# Tuning a minibinder against a DUF2620 protein

The target is a DUF2620 domain-containing protein from the Terrabacteria group.

Target sequence: MIRIVVGGQLAKDEIVAAVQKCGGDQVQVTKKGDMQAAMDIKSGAADFYLGSCQTGGGGSLAMAIALCGYNDCLTVASSGHVMSDAEIADAVRSGKRCFGFVVESVDSVVPVLVRAMLEKNGTEG

Starting binder sequence: SNMTKEEILAVLVKAFKFMVRESDDKEEVIRYILEIARLNGFSPAELRELRVKFSLLFDYLKAQQQ

Folding the sequences together gives this model.
């Protein structure tokens, strides 16, 4: 089972629904404020952080970066640019734990992220 | 969370520095940081003091980017 925490200020219920749809009983998803969500990643209480924002300008990841480090975090979709499915999956495989994206990209990026997380969990566990 | 106010403030300063590198919108960045502080137990008087400090820090960091 992988533990996903949802931060950010926007579309949190939509992100939760997308995670549940993809992960079913293989995931546990919880909504939290940005600081507590980042603390859960830092402490190991959660495995992955997801957060969305209006434009991709970094607000959804600021606390995660501050608490977990820049190298653990990646914006996968911003205004005008969405990473490919392969790039997103590679980021998960390489060890990124905190992912930010614009709210309009929830349905396109969350399934790719969750499937990659489940694949990584199955090969490591 | 079991963080002290000092620990919370250190994290907020770090997050603020990252946000300032990516944004010129001083009021938006300060508003976001102060809202996080408010949600984590900082009083109105403490928030007024922090607003002054973050405003000065914003101007200092922007000057360093030039």
């Amino acid at each position: 089972m992988i533990r996903i925490v949802v931060g950010g200020q926007l579309a949190k219920d939509e992100i939760v629904a997308a995670v549940q749809k993809c992960g079913g009983d293989q995931v546990q998803v919880t909504k939290k404020g940005d600081m507590q969500a980042a603390m859960d990643i830092k402490s190991g209480a959660a495995d992955f952080y997801l957060g969305s924002c209006q434009t991709g300008g970094g607000g959804s990841l600021a606390m995660a970066i501050a608490l977990c480090g820049y190298n653990d975090c990646l914006t996968v979709a911003s205004s005008g640019h969405v990473m490919s499915d392969a790039e997103i999956a590679d980021a998960v495989r390489s060890g990124k734990r905190c992912f930010g994206f614009v709210v309009e990209s929830v349905d396109s990026v969350v399934p790719v992220l969750v499937r990659a997380m489940l694949e990584k969990n199955g090969t490591e566990g | 969370s079991n963080m002290t106010k000092e620990e919370i403030l250190a994290v907020l300063v770090k997050a603020f520095k990252f946000m300032v590198r990516e944004s010129d919108d001083k009021e938006e960045v300060i508003r976001y940081i102060l809202e996080i502080a408010r949600l984590n137990g900082f009083s109105p008087a403490e928030l007024r003091e922090l607003r002054v400090k973050f405003s000065l820090l914003f101007d200092y960091l922007k000057a360093q980017q030039q």

Nothing here was measured in a lab: the structures and binding effects are all computational predictions.

## 1. A15→L and M19→V

On the binder's first helix, A15 rests against target A62 and M63, and M19 against A62. Set against the starting design, our first template, this mutant is predicted to be a far weaker binder. No reliable bound arrangement emerges, perhaps because leucine overfills the space alanine occupies.

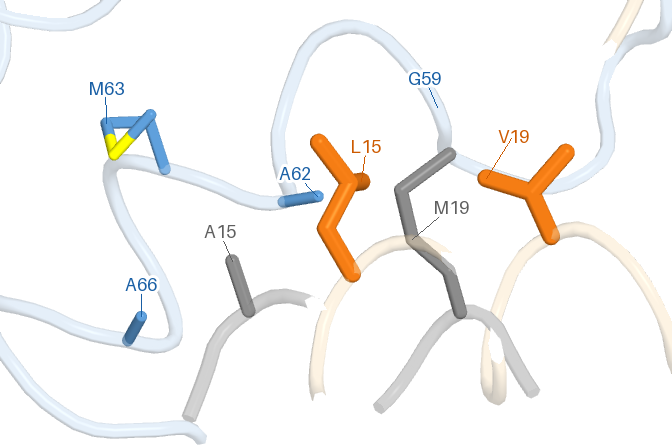
A15→L and M19→V near target A62 and M63, with old side chains gray, new ones orange and target residues blue. In every panel, a dashed line is a polar contact in that particular model; the description keeps to bonds found in a majority of the models.

## 2. V11→A and Y32→F

Binder V11 touches target M35 and L67, while Y32, on the second helix, hydrogen-bonds to target D34. The pair is predicted to be detrimental to binding. A11 reaches only L67. F32 lies against target Q9 and G59 but has no hydroxyl to offer D34. These losses may outweigh binder F18's new contacts with target G58 and A62.

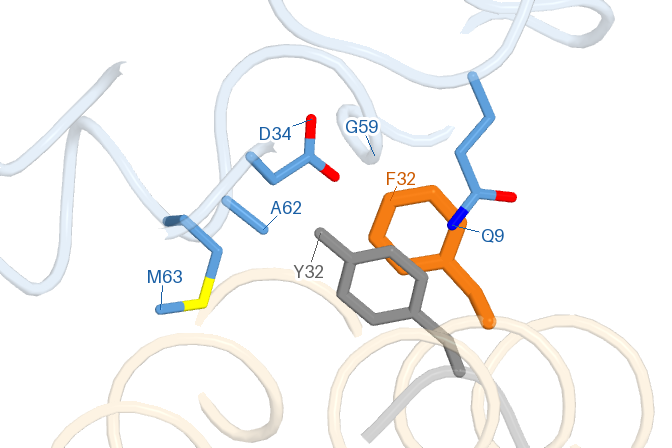
Y32→F beside target Q9, D34 and G59.

## 3. M3→F, K14→F and Y32→D

Binder loop residue M3 meets target M39, K14 leans on target A66, and Y32 bonds to D34. Together, the substitutions appear to strongly disfavor predicted binding, and the binder cannot be placed with confidence. Aspartate at 32 could repel the similarly charged D34, though its effect is not isolated.

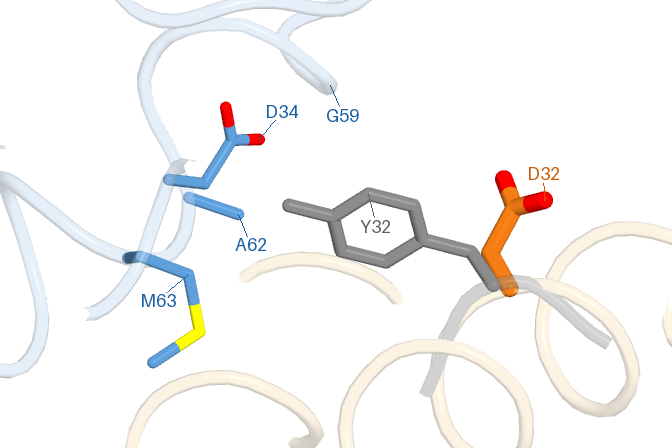
Y32→D laid onto the earlier design's pose, near target D34 and G59.

## 4. K14→E and Y32→F

One substitution reverses the charge beside target A66, and the other removes the hydroxyl that bonds to target D34. Given both, the binder is expected to bind far worse, and it finds no convincing pose. Y32→F still docks in mutant 2, which casts suspicion on the glutamate or the combination.

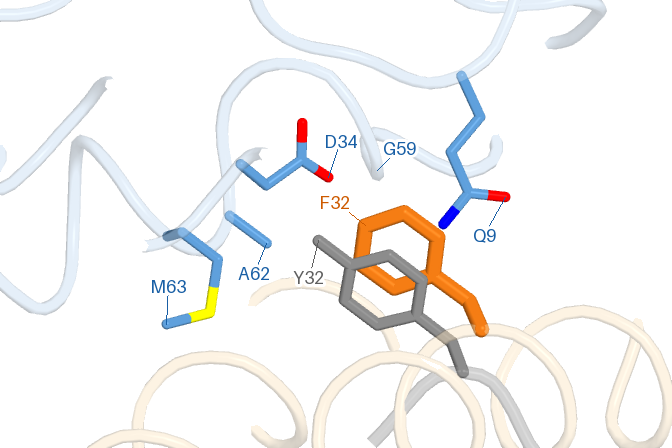
Y32→F with target Q9, D34 and M63.

## 5. A15→V and F18→W

Both side chains grow: A15 against target A62 and M63, and F18 against target I65. The predicted outcome is a large loss of affinity, with no dependable model of the complex. As in mutant 1, extra bulk at 15 may hold the helix off the target, although tryptophan could contribute.

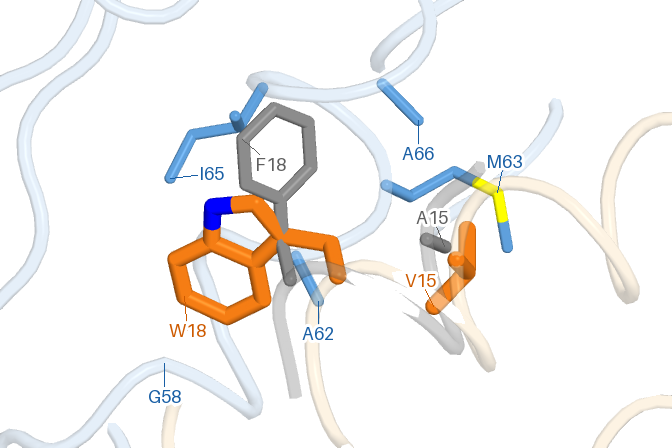
A15→V and F18→W facing target A62, M63 and I65.

## 6. V11→T and E22→K

V11 sits against target M35 and L67, while E22, late in the first helix, grazes target G57. This mutant is predicted to perform better and becomes the template. Both new residues keep the old partners, so the contacts do not explain the gain. Threonine's valine-like shape plausibly preserves the M35 contact that alanine loses.

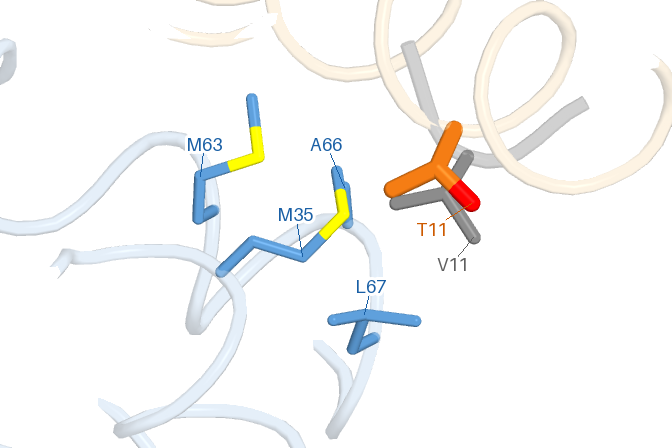
V11→T beside target M35 and L67.

## 7. I8→V and Y32→M

I8, on the first helix, contacts target M35, and Y32 touches target Q9 and D34, hydrogen-bonding to the latter. The mutant is a far weaker predicted binder than the template.

V8 still reaches M35. M32 meets target G59 and makes a backbone hydrogen bond with Q9, while binder T11 gains target M63 and binder N40 gains M35. None of this seems to compensate for the missing D34 bond, the most visible loss.

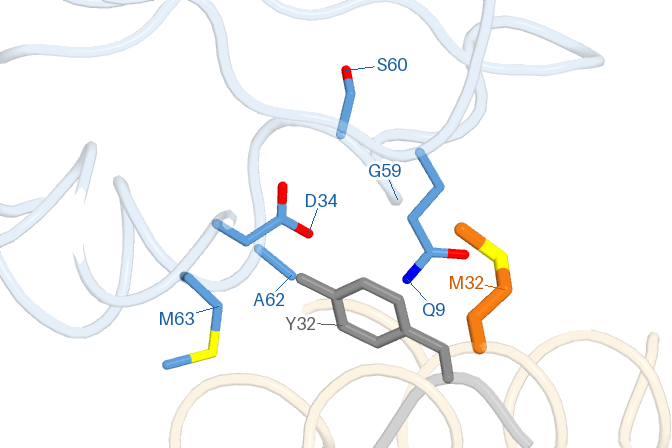
Y32→M among target Q9, D34 and G59.

## 8. F18→Y and I36→V

F18 rests on target I65, and I36, on the second helix, on target M35. The pair is predicted to be beneficial for binding, and both substitutions join the template. Y18 spans target G58, A62 and I65, and V36 touches target M63 as well as M35. Broader coverage of this largely nonpolar surface may explain the gain, but neither change can claim it alone.

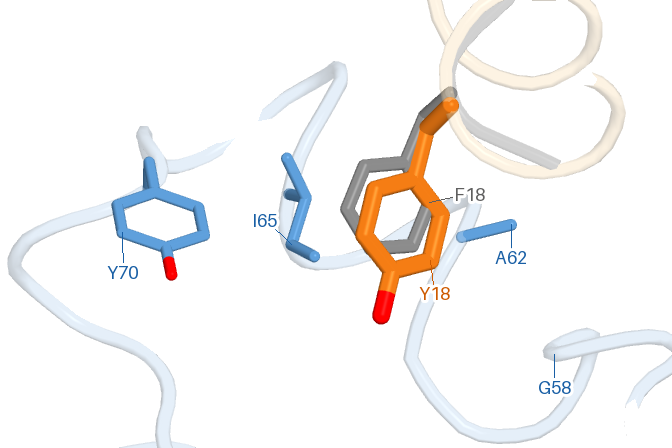
F18→Y against target G58, A62 and I65.

## 9. K14→F and S23→Q

K14 contacts target A66, while binder loop residue S23 has no lasting partner. Taken together, the substitutions appear binding-neutral in the prediction, so the template stays. F14 adds target I65, and Q23 skims target G57. Extra hydrophobic contact at 14 seems to buy little.

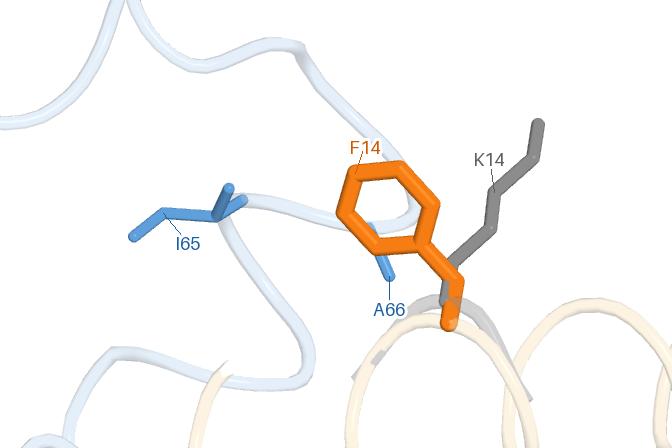
K14→F beside target I65 and A66.

## 10. M19→Q, K22→N and E28→F

M19 lies against target A62, whereas binder K22 and E28 have no steady hold on the target. With these substitutions, the binder is predicted to bind worse. Q19 keeps A62, touches target G59 and hydrogen-bonds to its backbone; N22 and F28 stay unengaged. The new bond may not repay the cost of taking a polar amide out of water.

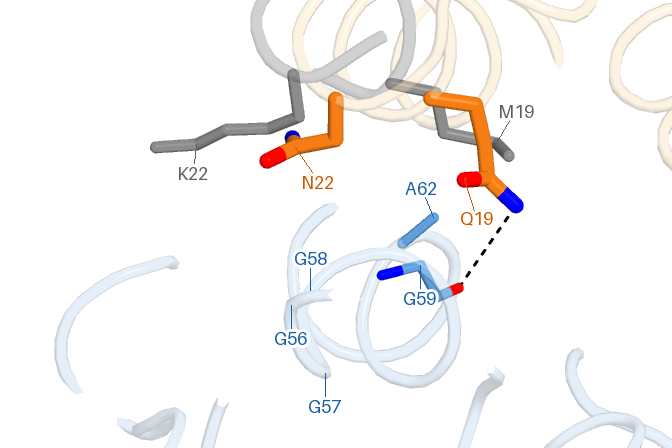
M19→Q and K22→N near target G57, G59 and A62.

## 11. L12→T and Y32→L

L12, on the first helix, nestles against target M35 and M63. Y32 touches target Q9 and hydrogen-bonds to D34 and the G59 backbone. The prediction is a large drop in affinity, with no trustworthy pose. Shrinking a hydrophobic anchor while removing the tyrosine's bonds probably loosens both helices' grip.

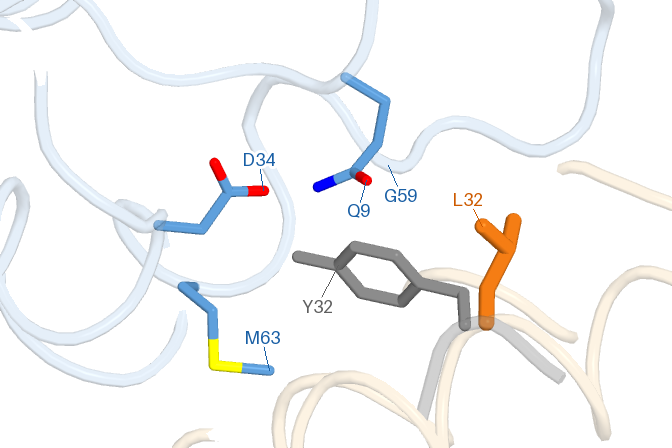
Y32→L laid onto the earlier design's pose, near target Q9, D34 and G59.

## 12. A15→V and M19→F

A15 and M19 share target A62, and A15 also meets M63. This mutant is predicted to perform far worse than the template, and its placement is uncertain. Every mutant that enlarges A15 has behaved this way, suggesting a tight fit, although each carries a second substitution.

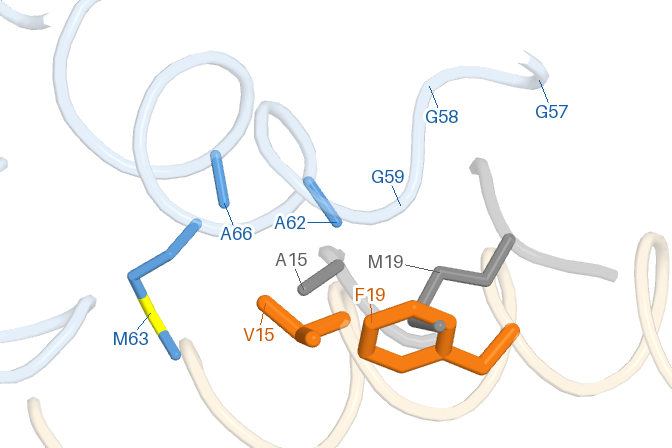
A15→V and M19→F around target G59, A62 and M63.

## 13. E35→H, R38→K and L39→E

None of these residues on the binder's second helix contacts the target consistently. The mutant is a stronger predicted binder and becomes the template. H35 only brushes target Q9, E39 only brushes target G33, and K38 remains unengaged. Such faint contacts leave the improvement unexplained.

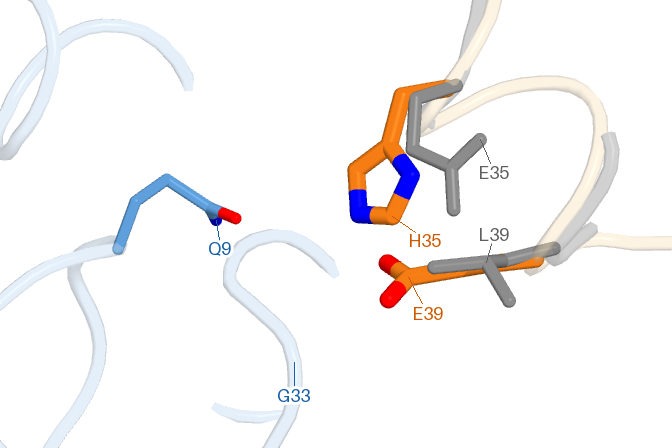
E35→H and L39→E near target Q9 and G33.

## 14. Y18→W, E28→Y and N40→D

Y18 covers target G58, A62 and I65, E28 grazes target T55 and G56, and N40 touches target M35. The trio is expected to be detrimental to binding.

W18 and D40 keep the same partners, and Y28 skims target G59. Binder K14 and Y32 gain hydrogen bonds to the backbones of target A66 and G59, respectively, but I8 loses M35 and Y32 loses target M63. The binder may be shifting at the expense of its methionine contacts.

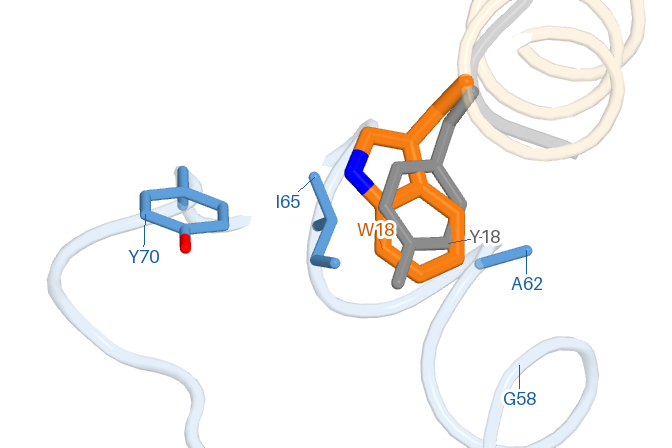
Y18→W over target G58, A62 and I65.

## 15. E28→D and E39→I

Binder E28 lightly touches target T55 and G56, as binder E39 does target G33. Together, these substitutions appear to disfavor predicted binding. Neither new residue holds a contact, and binder N40 loses target M35, which may account for some of the decline.

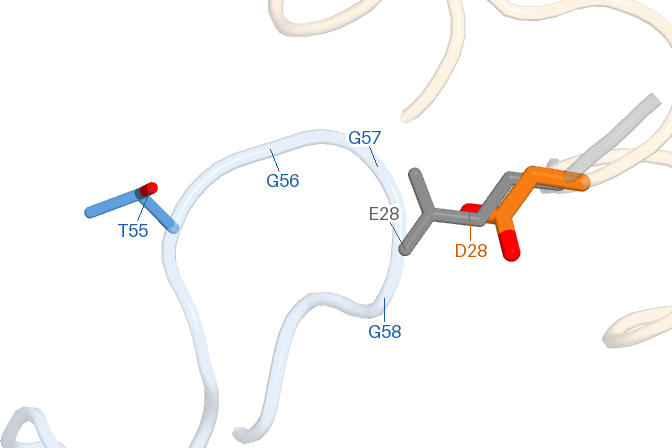
E28→D near target T55 and G56.

## 16. E28→G and H35→E

Glycine removes the side chain grazing target T55 and G56, while binder H35, which brushes target Q9, reverts to glutamate. With both, the binder is expected to bind about as well, and the template is unchanged. Those light contacts vanish, suggesting they contribute little.

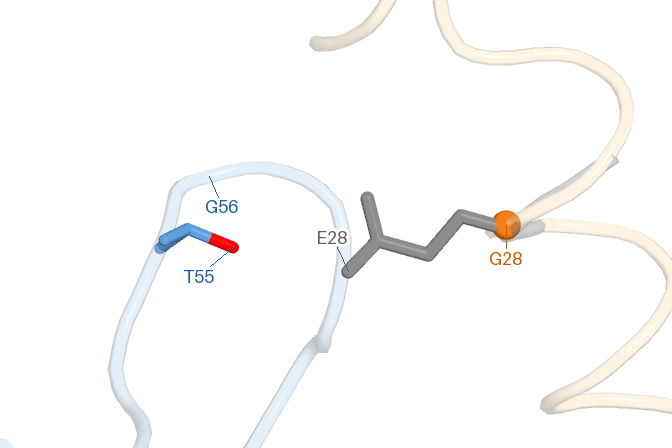
E28→G beside target T55 and G56.

## 17. K14→W and N40→L

K14 rests on target A66, and N40 on target M35. The predicted outcome is a loss of affinity. W14 adds target I65, L40 keeps M35, and Y32 gains a hydrogen bond to the target's G59 backbone. However, I8 parts from M35, as in mutant 14, hinting at a similarly unhelpful shift.

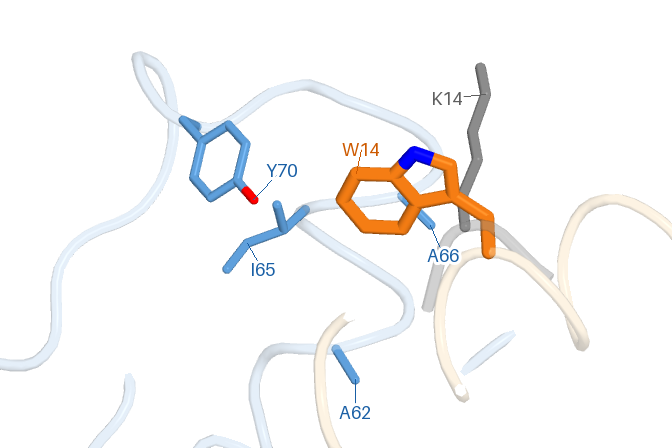
K14→W against target I65 and A66.

## 18. I8→K and E28→G

I8 contacts target M35, and E28 skims target T55 and G56. This mutant is predicted to perform better than the template, and both substitutions are kept.

K8 still meets M35, G28 has no stable partner, and Y32 loses target M63. Lysine's hydrocarbon stem may lie along the methionine while its charge stays in water. Since E28→G is part of a neutral pair in mutant 16, lysine is the likelier contributor, though it is never tested alone.

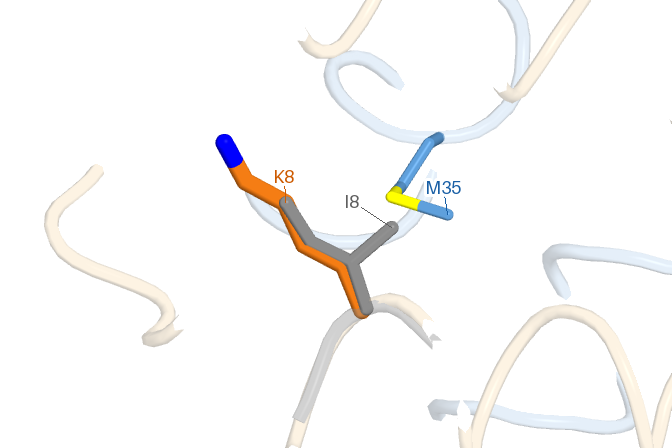
I8→K beside target M35.

## What this target wants

The best design comes from mutant 18 and is predicted to bind far better than the start, with a confidently modelled interface. It carries I8→K, V11→T, F18→Y, E22→K, E28→G, E35→H, I36→V, R38→K and L39→E.

Final binder sequence: SNMTKEEKLATLVKAFKYMVRKSDDKEGVIRYILHVAKENGFSPAELRELRVKFSLLFDYLKAQQQ

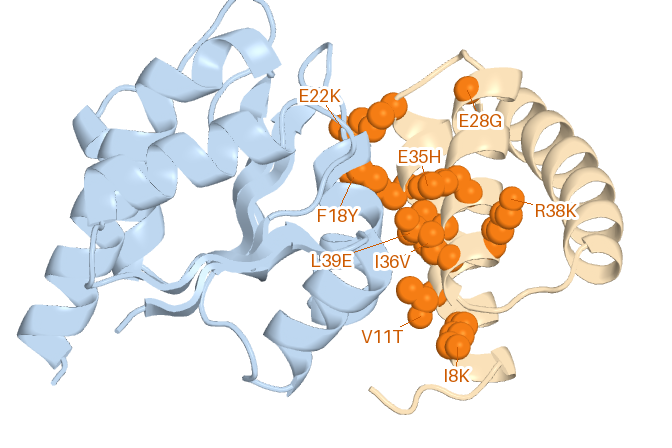
The final complex, with the target pale blue, the binder pale orange and side chains that differ from the start as orange spheres.

The predictions favor snug, mostly nonpolar coverage of target M35 and its neighbors. Binder L12 and V36 bridge M35 and M63, T11 bridges M35 and L67, and M3 reaches M35, M39 and L67. Binder K8 and N40 also touch M35, so side chains with polar tips can serve there.

Along target A62 to A66, the favored binder residues are a small alanine at 15, methionine at 19, tyrosine at 18 and lysine at 14. The main polar anchor appears to be binder Y32, hydrogen-bonded to target D34: every mutant replacing it is predicted to bind worse, though always alongside other changes.

Above all, the predictions argue against enlarging A15 or removing Y32's hydroxyl. More tentatively, they discourage shrinking L12, placing a negative charge at 14, and adding bulk that comes at the cost of contact with target M35.